# Nanobody substitutions against glutaconyl-CoA decarboxylase subunit gamma

The target is glutaconyl-CoA decarboxylase subunit gamma from the FCB group.

Target sequence: MSIDRLFIDSTEYETEVPRNSIRPYTGLPDGRDVKAFIPGTVVEIRIREGDRVASGQVLLLLDAMKMYNEVCSSVDGRVSQLLVSVGDRVEKNQILVRIDT

Starting nanobody, numbered sequentially along the chain: QVQLQESGGGLVQAGGSLRLSCAASGHSLSNYRVGWFRQAPGKEREFVGAIIFKVGRTSYADSVKDRFTISRDNAKNTVYLEMNNLKPEDTAVYYCAASDYLYLGATSPSDWDYWGQGTQVTVSS

This is the structural model for those sequences.
Amino acid sequence: MSIDRLFIDSTEYETEVPRNSIRPYTGLPDGRDVKAFIPGTVVEIRIREGDRVASGQVLLLLDAMKMYNEVCSSVDGRVSQLLVSVGDRVEKNQILVRIDT
Amino acid sequence: QVQLQESGGGLVQAGGSLRLSCAASGHSLSNYRVGWFRQAPGKEREFVGAIIFKVGRTSYADSVKDRFTISRDNAKNTVYLEMNNLKPEDTAVYYCAASDYLYLGATSPSDWDYWGQGTQVTVSS
């Protein structure tokens, strides 16, 4: 087992958090990763990289279970990456879009 | 760069049918949507309908629903507009257009990157 660890020195550095090997992540769910909630085929994409989006905005459609399913943003932000194309088969939990907040 | 060429225009009597073709060269249409627009004299260019080429998903303007059908042929890199029950108000120059913006709701001419030269359709009484 290989472990990358930062040795956080003692008391003298309480005001800094530079030695933590900690991800710069709050531990909250990352709504910036827009994932497929079911497997399906991408049939329409309503955004482009660089577009501003609002929470609740439909970003793309999946054809799944014989119906069109809306994939929405859960955050306000800007589309930083579009990771799929129309016609792609996607799996549950696959990241489809990344949003910068 | 996608190059588009319309064909199939002409004179037809009201109630008749006509099929337009939009042949593409330079690139495959597989990553594009293809749309049809029309422009009557003295009017602005009007959206008619569109297809997302790879998956065949279509959308149409209300004025042509149930009369016009858009289809494609992957092997020929071509999109078709089948027009039935034609009316004199369908008289216009018909243009095909293409965009890699794969949203069928983007129906403004400014949402489209590549345009054909147009083909005249005239519907007589």

All structures and binding effects described here are computed predictions that would need testing by experiment.

1. Q: The binder's I52 lies against target E44, Y103 rests on target R46, and L104 makes a backbone hydrogen bond to E44. Its R57 touches target V43 and Y68 and forms a salt bridge with E44. What does I52T+R57G+Y103F+L104I do?

A: Computed binding goes down sharply, with no reliable bound arrangement, so the starting design remains the running best. Removing the side chain at 57 may cost important packing, but the four substitutions cannot be separated.

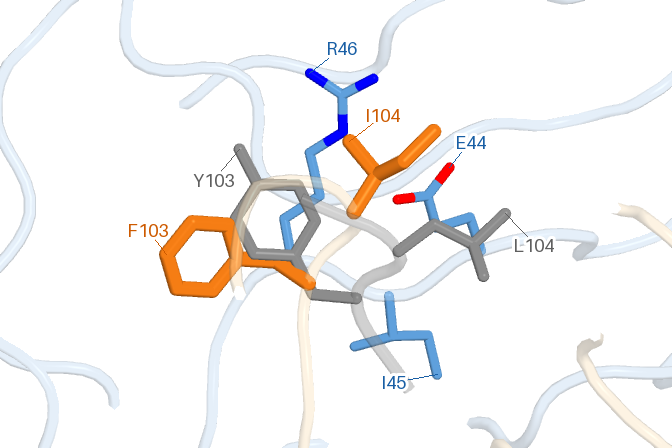
Y103F and L104I are laid onto the earlier pose near target E44, I45 and R46, with old side chains gray, new ones orange and target residues blue. Only one of the repeated predictions is pictured each time, with dashes for its possible hydrogen bonds; the text follows the consensus of the predictions, so the two can differ.

2. Q: I52V+K54T+R57E+Y101M again changes the binder's contacts around target E44. It also replaces K54, which touches target G87, and Y101, which hydrogen-bonds to the target's R46 backbone and leans on R48. How does it compare?

A: It is far inferior by the score and cannot be placed confidently on the target. Glutamate at 57 could repel E44 where arginine attracts it, although the other substitutions may contribute.

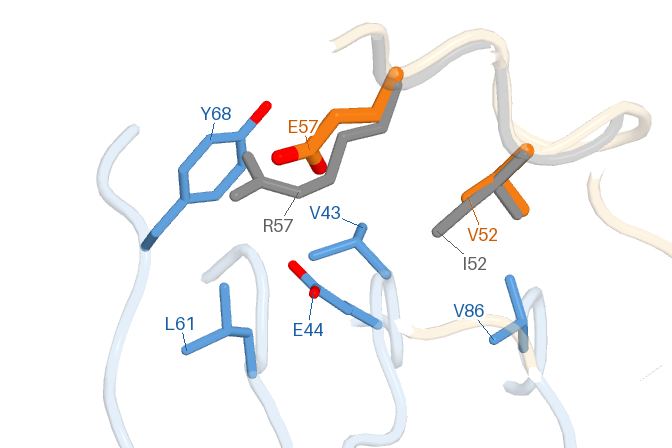
R57E and I52V appear on the earlier pose with target V43, E44, Y68 and V86.

3. Q: The binder's S108, in CDR3, makes no lasting contact with the target. What follows from S108G?

A: Computed binding is about the same, and the substitution is not kept. Glycine makes no steady contact either, suggesting that the serine side chain contributes little.

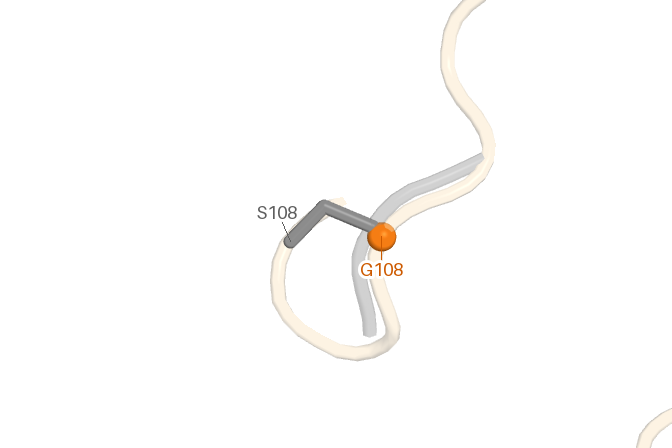
S108G is shown with no target residue near enough to draw.

4. Q: The binder's R57 and L104 both engage target E44, Y101 meets target R46 and R48, and L102 sits against target V86. What happens with R57M+Y101H+L102F+L104K?

A: Computed binding drops steeply, and no convincing complex emerges. Losing the salt bridge while reshaping several CDR3 contacts may be too disruptive, but no single cause is isolated.

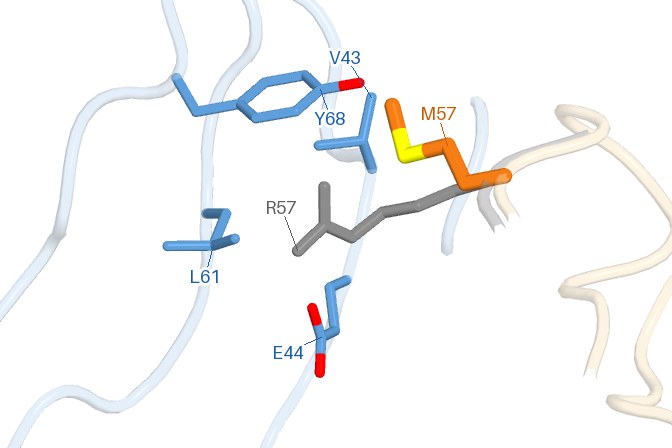
R57M is overlaid on the earlier pose beside target V43, E44, L61 and Y68.

5. Q: S28, in the binder's CDR1, has no steady target contact, while Y101 hydrogen-bonds to the target's R46 backbone and touches R48. How does S28T+Y101F fare?

A: Computed binding goes up, making this the running best. F101 gives up the hydrogen bond but lies against target R46, I47 and R48. A plain aromatic ring may suit the nonpolar parts of this loop, since even arginine has a hydrocarbon stem. T28 still has no steady contact, though its contribution cannot be excluded.

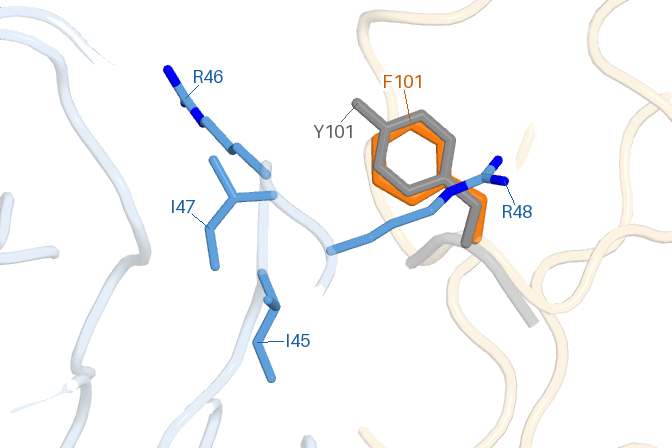
Y101F is shown with target I45, R46, I47 and R48.

6. Q: In the running best, I52 touches target E44, while L102 contacts target V86 and shares a backbone-to-backbone hydrogen bond with target I45. What is the effect of I52F+L102F?

A: By the score it is greatly inferior, and its placement is uncertain. One or both rings may be too bulky for spaces that accept branched aliphatic side chains.

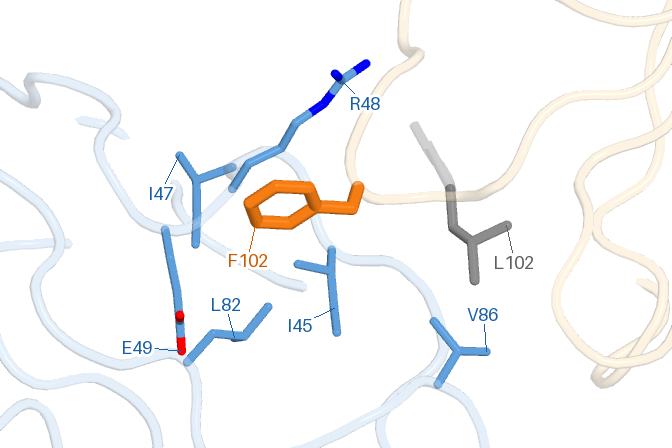
L102F is laid onto the earlier pose near target I45, I47 and V86.

7. Q: I52N+F101Y+L102Y+W112F alters the binder's contacts with target E44, the R46–R48 loop, I45 and V86, along with W112, which has no steady partner on the target. What results?

A: Computed binding goes down heavily, with no dependable pose. Tyrosine at 101 is compatible with the starting complex, so a polar residue at 52 or a large ring at 102 seems a likelier cause.

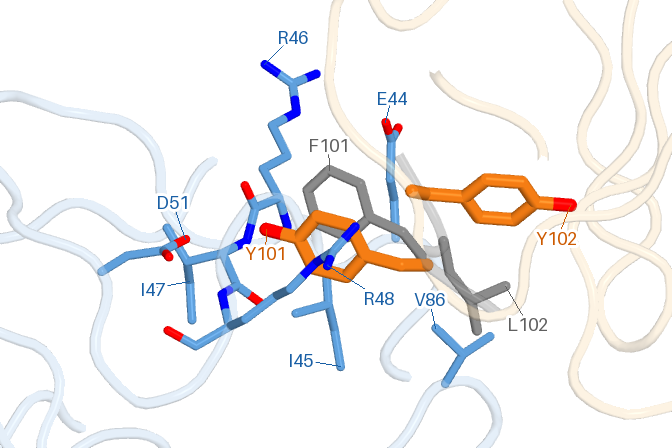
F101Y and L102Y appear on the earlier pose with target I45, R46, R48 and V86.

8. Q: The binder's V55 rests on target V43 and V86, I52 on E44, and F101 on the R46–R48 loop, while L102 meets I45 and V86. Where does I52L+V55I+F101Y+L102N stand?

A: It is far inferior by the score, and the prediction settles on no clear complex. Asparagine at 102 is a plausible cause, because it offers a polar amide to hydrophobic V86.

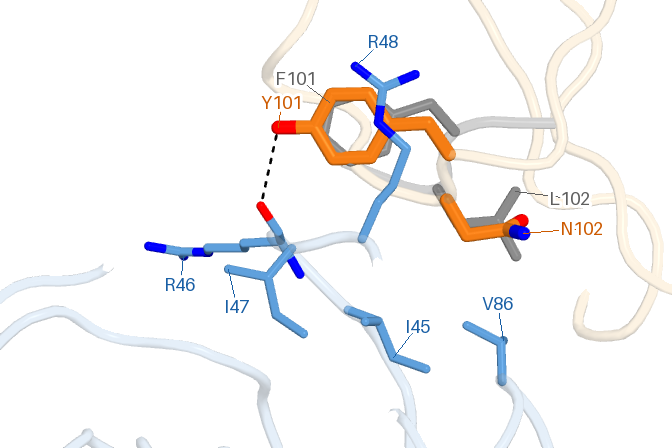
F101Y and L102N are shown with target I45, R46, I47, R48 and V86.

9. Q: The binder's I52 touches target E44, K54 touches G87, and V55 touches V43 and V86, while W112 lacks a steady contact. What does I52L+K54R+V55I+W112F change?

A: Computed binding holds roughly level, and the running best stays. L52 now meets V86, I55 keeps the valine's partners, and F112 remains unengaged. R54 still touches G87, adding a hydrogen bond to the V86 backbone and a salt bridge with target D88. The binder's R57 trades packing on V43 for a hydrogen bond to its backbone and is no longer near target R46, while Y103 gains contact with E44 and a backbone hydrogen bond with target I45. The new polar bonds may only repay the cost of displacing water. Tolerance of I52L and V55I here also strengthens the case against L102N in mutant 8.

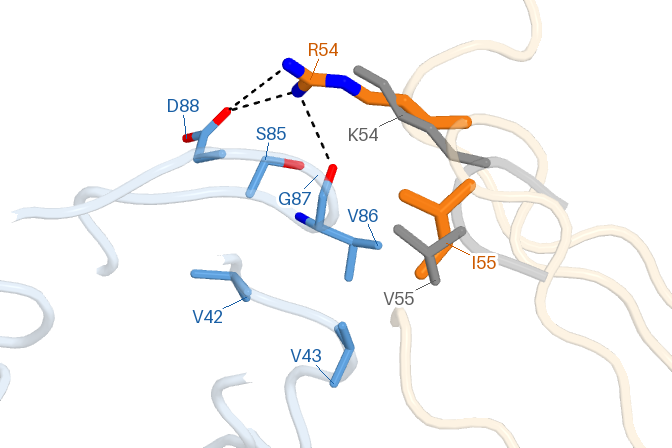
V55I and K54R are shown with target V43, V86, G87 and D88.

10. Q: G105, in the binder's CDR3, only grazes target E44. What happens with G105Y?

A: Computed binding goes down sharply, leaving no trustworthy pose. There may be no room for a ring here, or the loop may need a backbone shape that glycine adopts more easily.

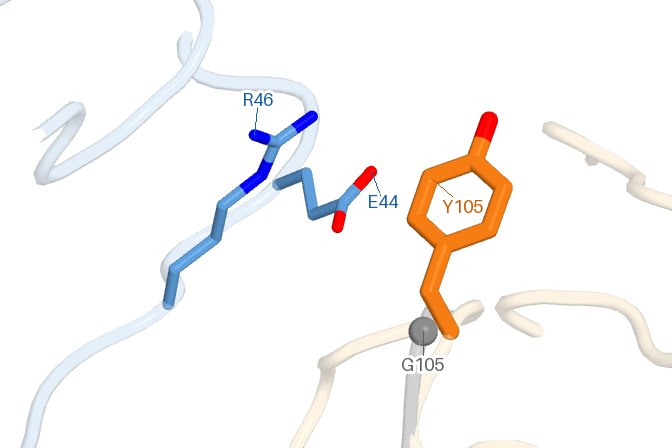
G105Y is shown beside target E44 and R46.

11. Q: The binder's K54 touches target G87, whereas R33, S108 and W112 make no persistent target contact. How does R33K+K54I+S108G+W112Y compare?

A: It is superior by the score, and all four substitutions enter the running best. I54 sits against target V86, and the binder's Y103 gains contact with target E44. The other substituted residues still lack steady contacts, so hydrophobic packing at 54 is the likeliest explanation, though it is not tested alone.

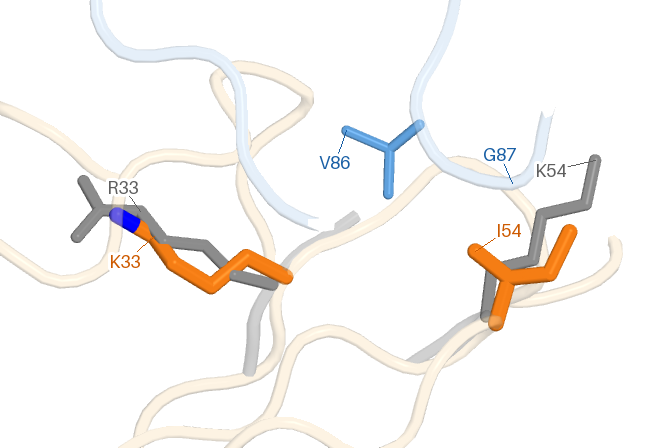
K54I and R33K are shown with target V86 and G87.

12. Q: The binder's F101 lies along target R46, I47 and R48, and L102 engages target I45 and V86. What comes of F101D+L102Y?

A: Computed binding falls a long way, and no bound arrangement is reliable. Aspartate might seem suited to the nearby arginines, but it removes the ring's packing surface. Tyrosine may also crowd position 102, as suspected in mutant 7.

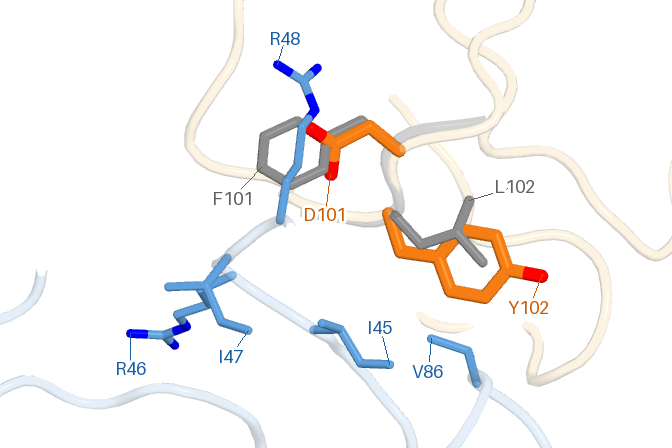
L102Y and F101D are overlaid on the earlier pose near target I45, R46, R48 and V86.

13. Q: I54T+F101M replaces the binder's isoleucine against target V86 and its phenylalanine against the target's R46–R48 loop. What is the outcome?

A: The mutant is much inferior by the score, with no well-defined complex. Threonine is smaller and more polar than isoleucine, and methionine lacks a flat, rigid face, so either could weaken packing. Both also occur in mutant 2.

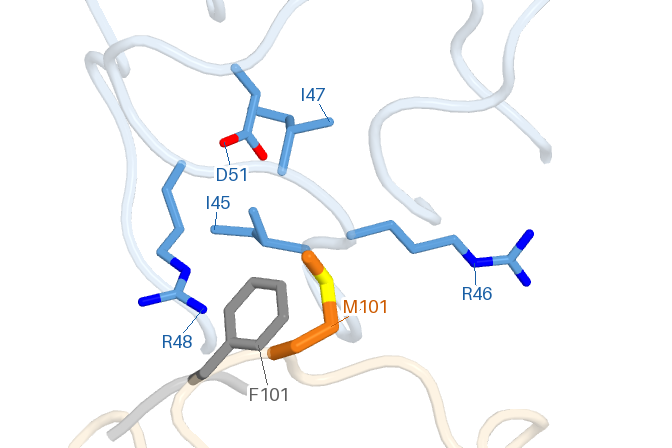
F101M is shown with target R46, I47, R48 and D51.

14. Q: What does F101W do alone, at the binder position that contacts target R46, I47 and R48?

A: Computed binding is essentially unchanged, so F101 stays. Tryptophan rests on R46 and R48 and hydrogen-bonds to the R46 backbone, but loses the I47 contact. The site seems to accept different aromatic rings, with no evident reward for the hydrogen bond.

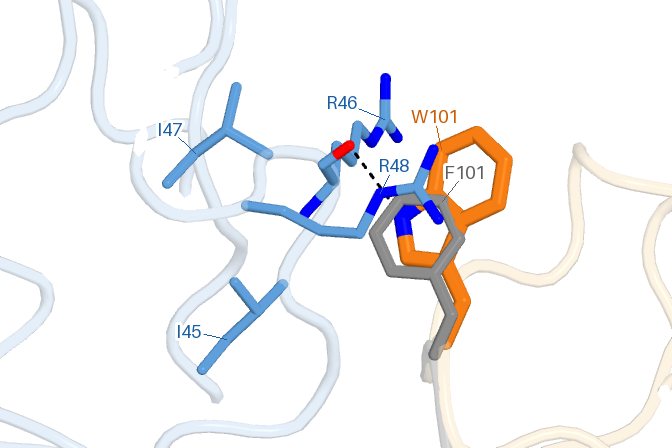
F101W is shown with target I45, R46, I47 and R48.

15. Q: The binder's L102 pairs its backbone with that of target I45 and touches target V86. How does L102A fare?

A: Computed binding goes down, and leucine is retained. Alanine keeps both interactions, while V86 loses contact with the binder's V55 and gains it with I52. A methyl group probably fills this space less well than leucine, even with the backbone hydrogen bond intact.

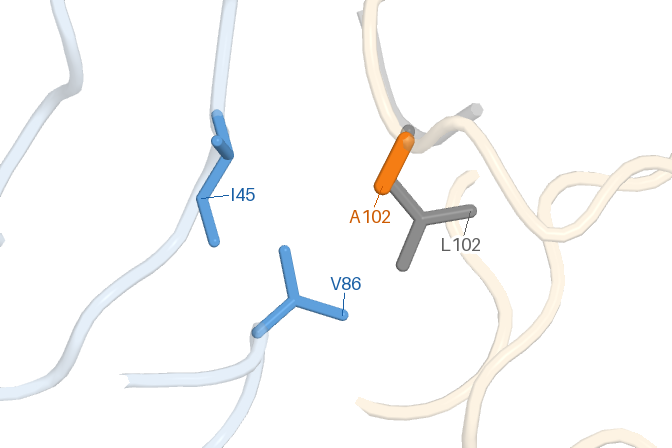
L102A is shown beside target I45 and V86.

16. Q: In the binder's CDR3, F101 meets the target's R46–R48 loop, L102 meets I45 and V86, Y103 meets E44 and R46, and G105 brushes E44. What follows from F101W+L102E+Y103R+G105I?

A: A large loss in computed binding follows, with no credible placement. Since F101W alone is neutral, likelier causes are a charge beside V86, repulsion between the binder's R103 and target R46, or crowding at 105.

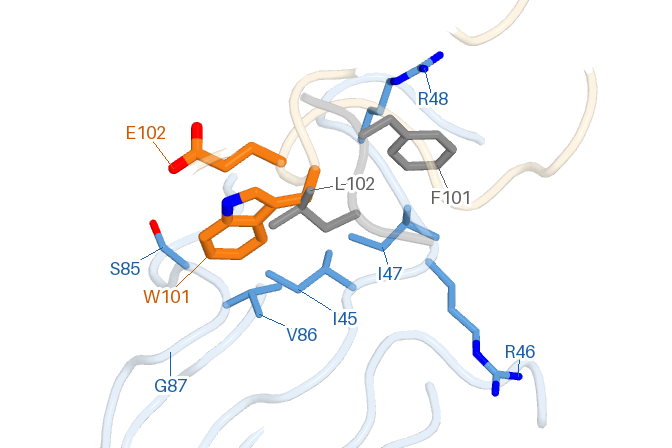
F101W and L102E appear on the earlier pose with target I45, R46, R48 and V86.

17. Q: The binder's I54, V55 and L102 surround target V86, with V55 also reaching V43 and L102 bonding to I45. Its Y103 lies against target E44 and R46. What does I54F+V55Y+L102F+Y103V do?

A: It is far inferior by the score and yields no reliable complex. Three new rings may overfill the space around V86, and valine at 103 could also sacrifice packing.

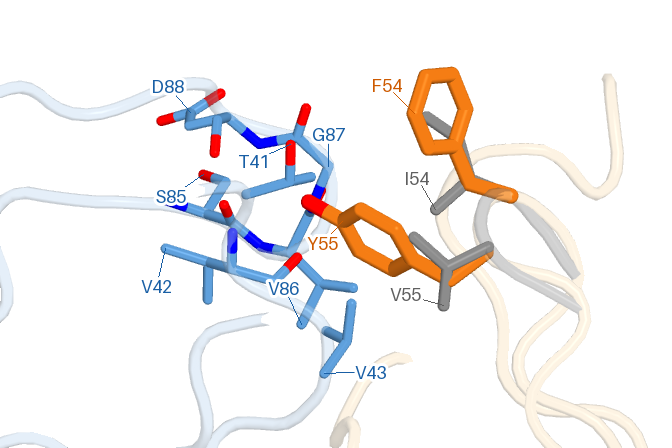
V55Y and I54F are laid onto the earlier pose near target V43, V86 and G87.

18. Q: R57, in the binder's CDR2, touches target V43 and Y68 and forms a salt bridge with target E44. What is the effect of R57L?

A: Computed binding goes up, and this mutant becomes the running best. L57 loses the salt bridge but fits against V43, E44 and Y68. A compact hydrophobic side chain probably suits this patch better than a flexible, charged one. That suggests the losses in mutants 1, 2 and 4 involve more than the missing salt bridge.

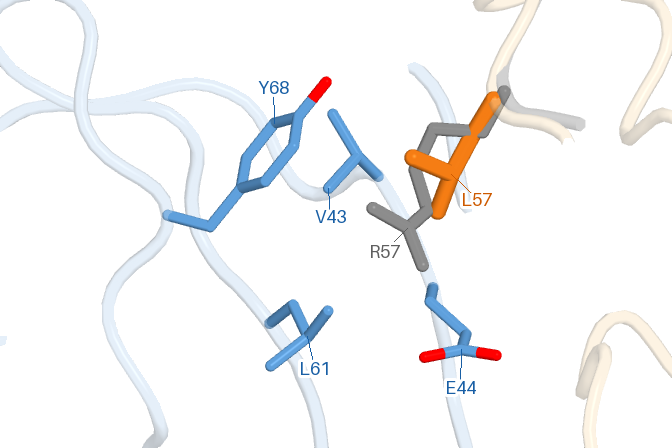
R57L is shown with target V43, E44, L61 and Y68.

The overall best design carries S28T+R33K+K54I+R57L+Y101F+S108G+W112Y. It is far superior to the start by the score, and its interface is predicted with confidence.

Final sequence: QVQLQESGGGLVQAGGSLRLSCAASGHTLSNYKVGWFRQAPGKEREFVGAIIFIVGLTSYADSVKDRFTISRDNAKNTVYLEMNNLKPEDTAVYYCAASDFLYLGATGPSDYDYWGQGTQVTVSS

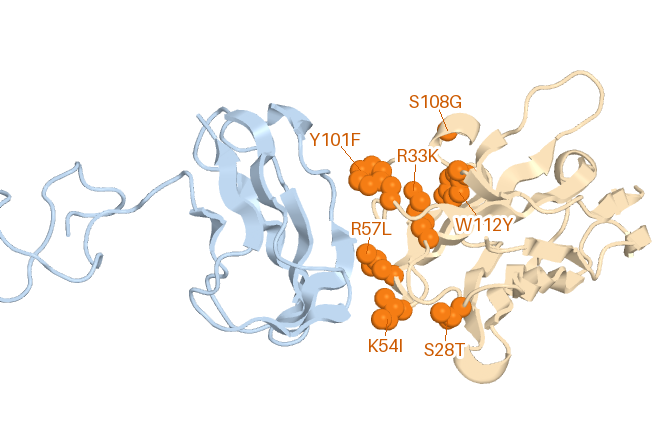
The whole final complex shows the target in pale blue and the binder in pale orange, with side chains that differ from the start as orange spheres.

Against this target, the predictions favor a binder that covers V43–R48, Y68 and V86 with closely fitted packing and backbone hydrogen bonds. In the binder's CDR2, they favor branched aliphatic side chains: I52 against target E44, I54 and V55 around target V86, and L57 against target V43, E44 and Y68. In CDR3, they favor an aromatic ring at 101 for the target's R46–R48 loop, with phenylalanine and tryptophan about equal, and leucine over alanine at 102. The binder's Y103 covers target E44 and R46, while the backbones of L102 and L104 bond to target I45 and E44, respectively.

The predictions disfavor replacing the binder's G105 with a bulky ring. On the less direct evidence of combined substitutions, they also disfavor aromatic or polar residues at 102, nonaromatic residues at 101, and added rings at 52, 54 or 55. Salt bridges need not be a priority here: a mutant that adds one leaves computed binding level, while trading one for leucine packing raises it.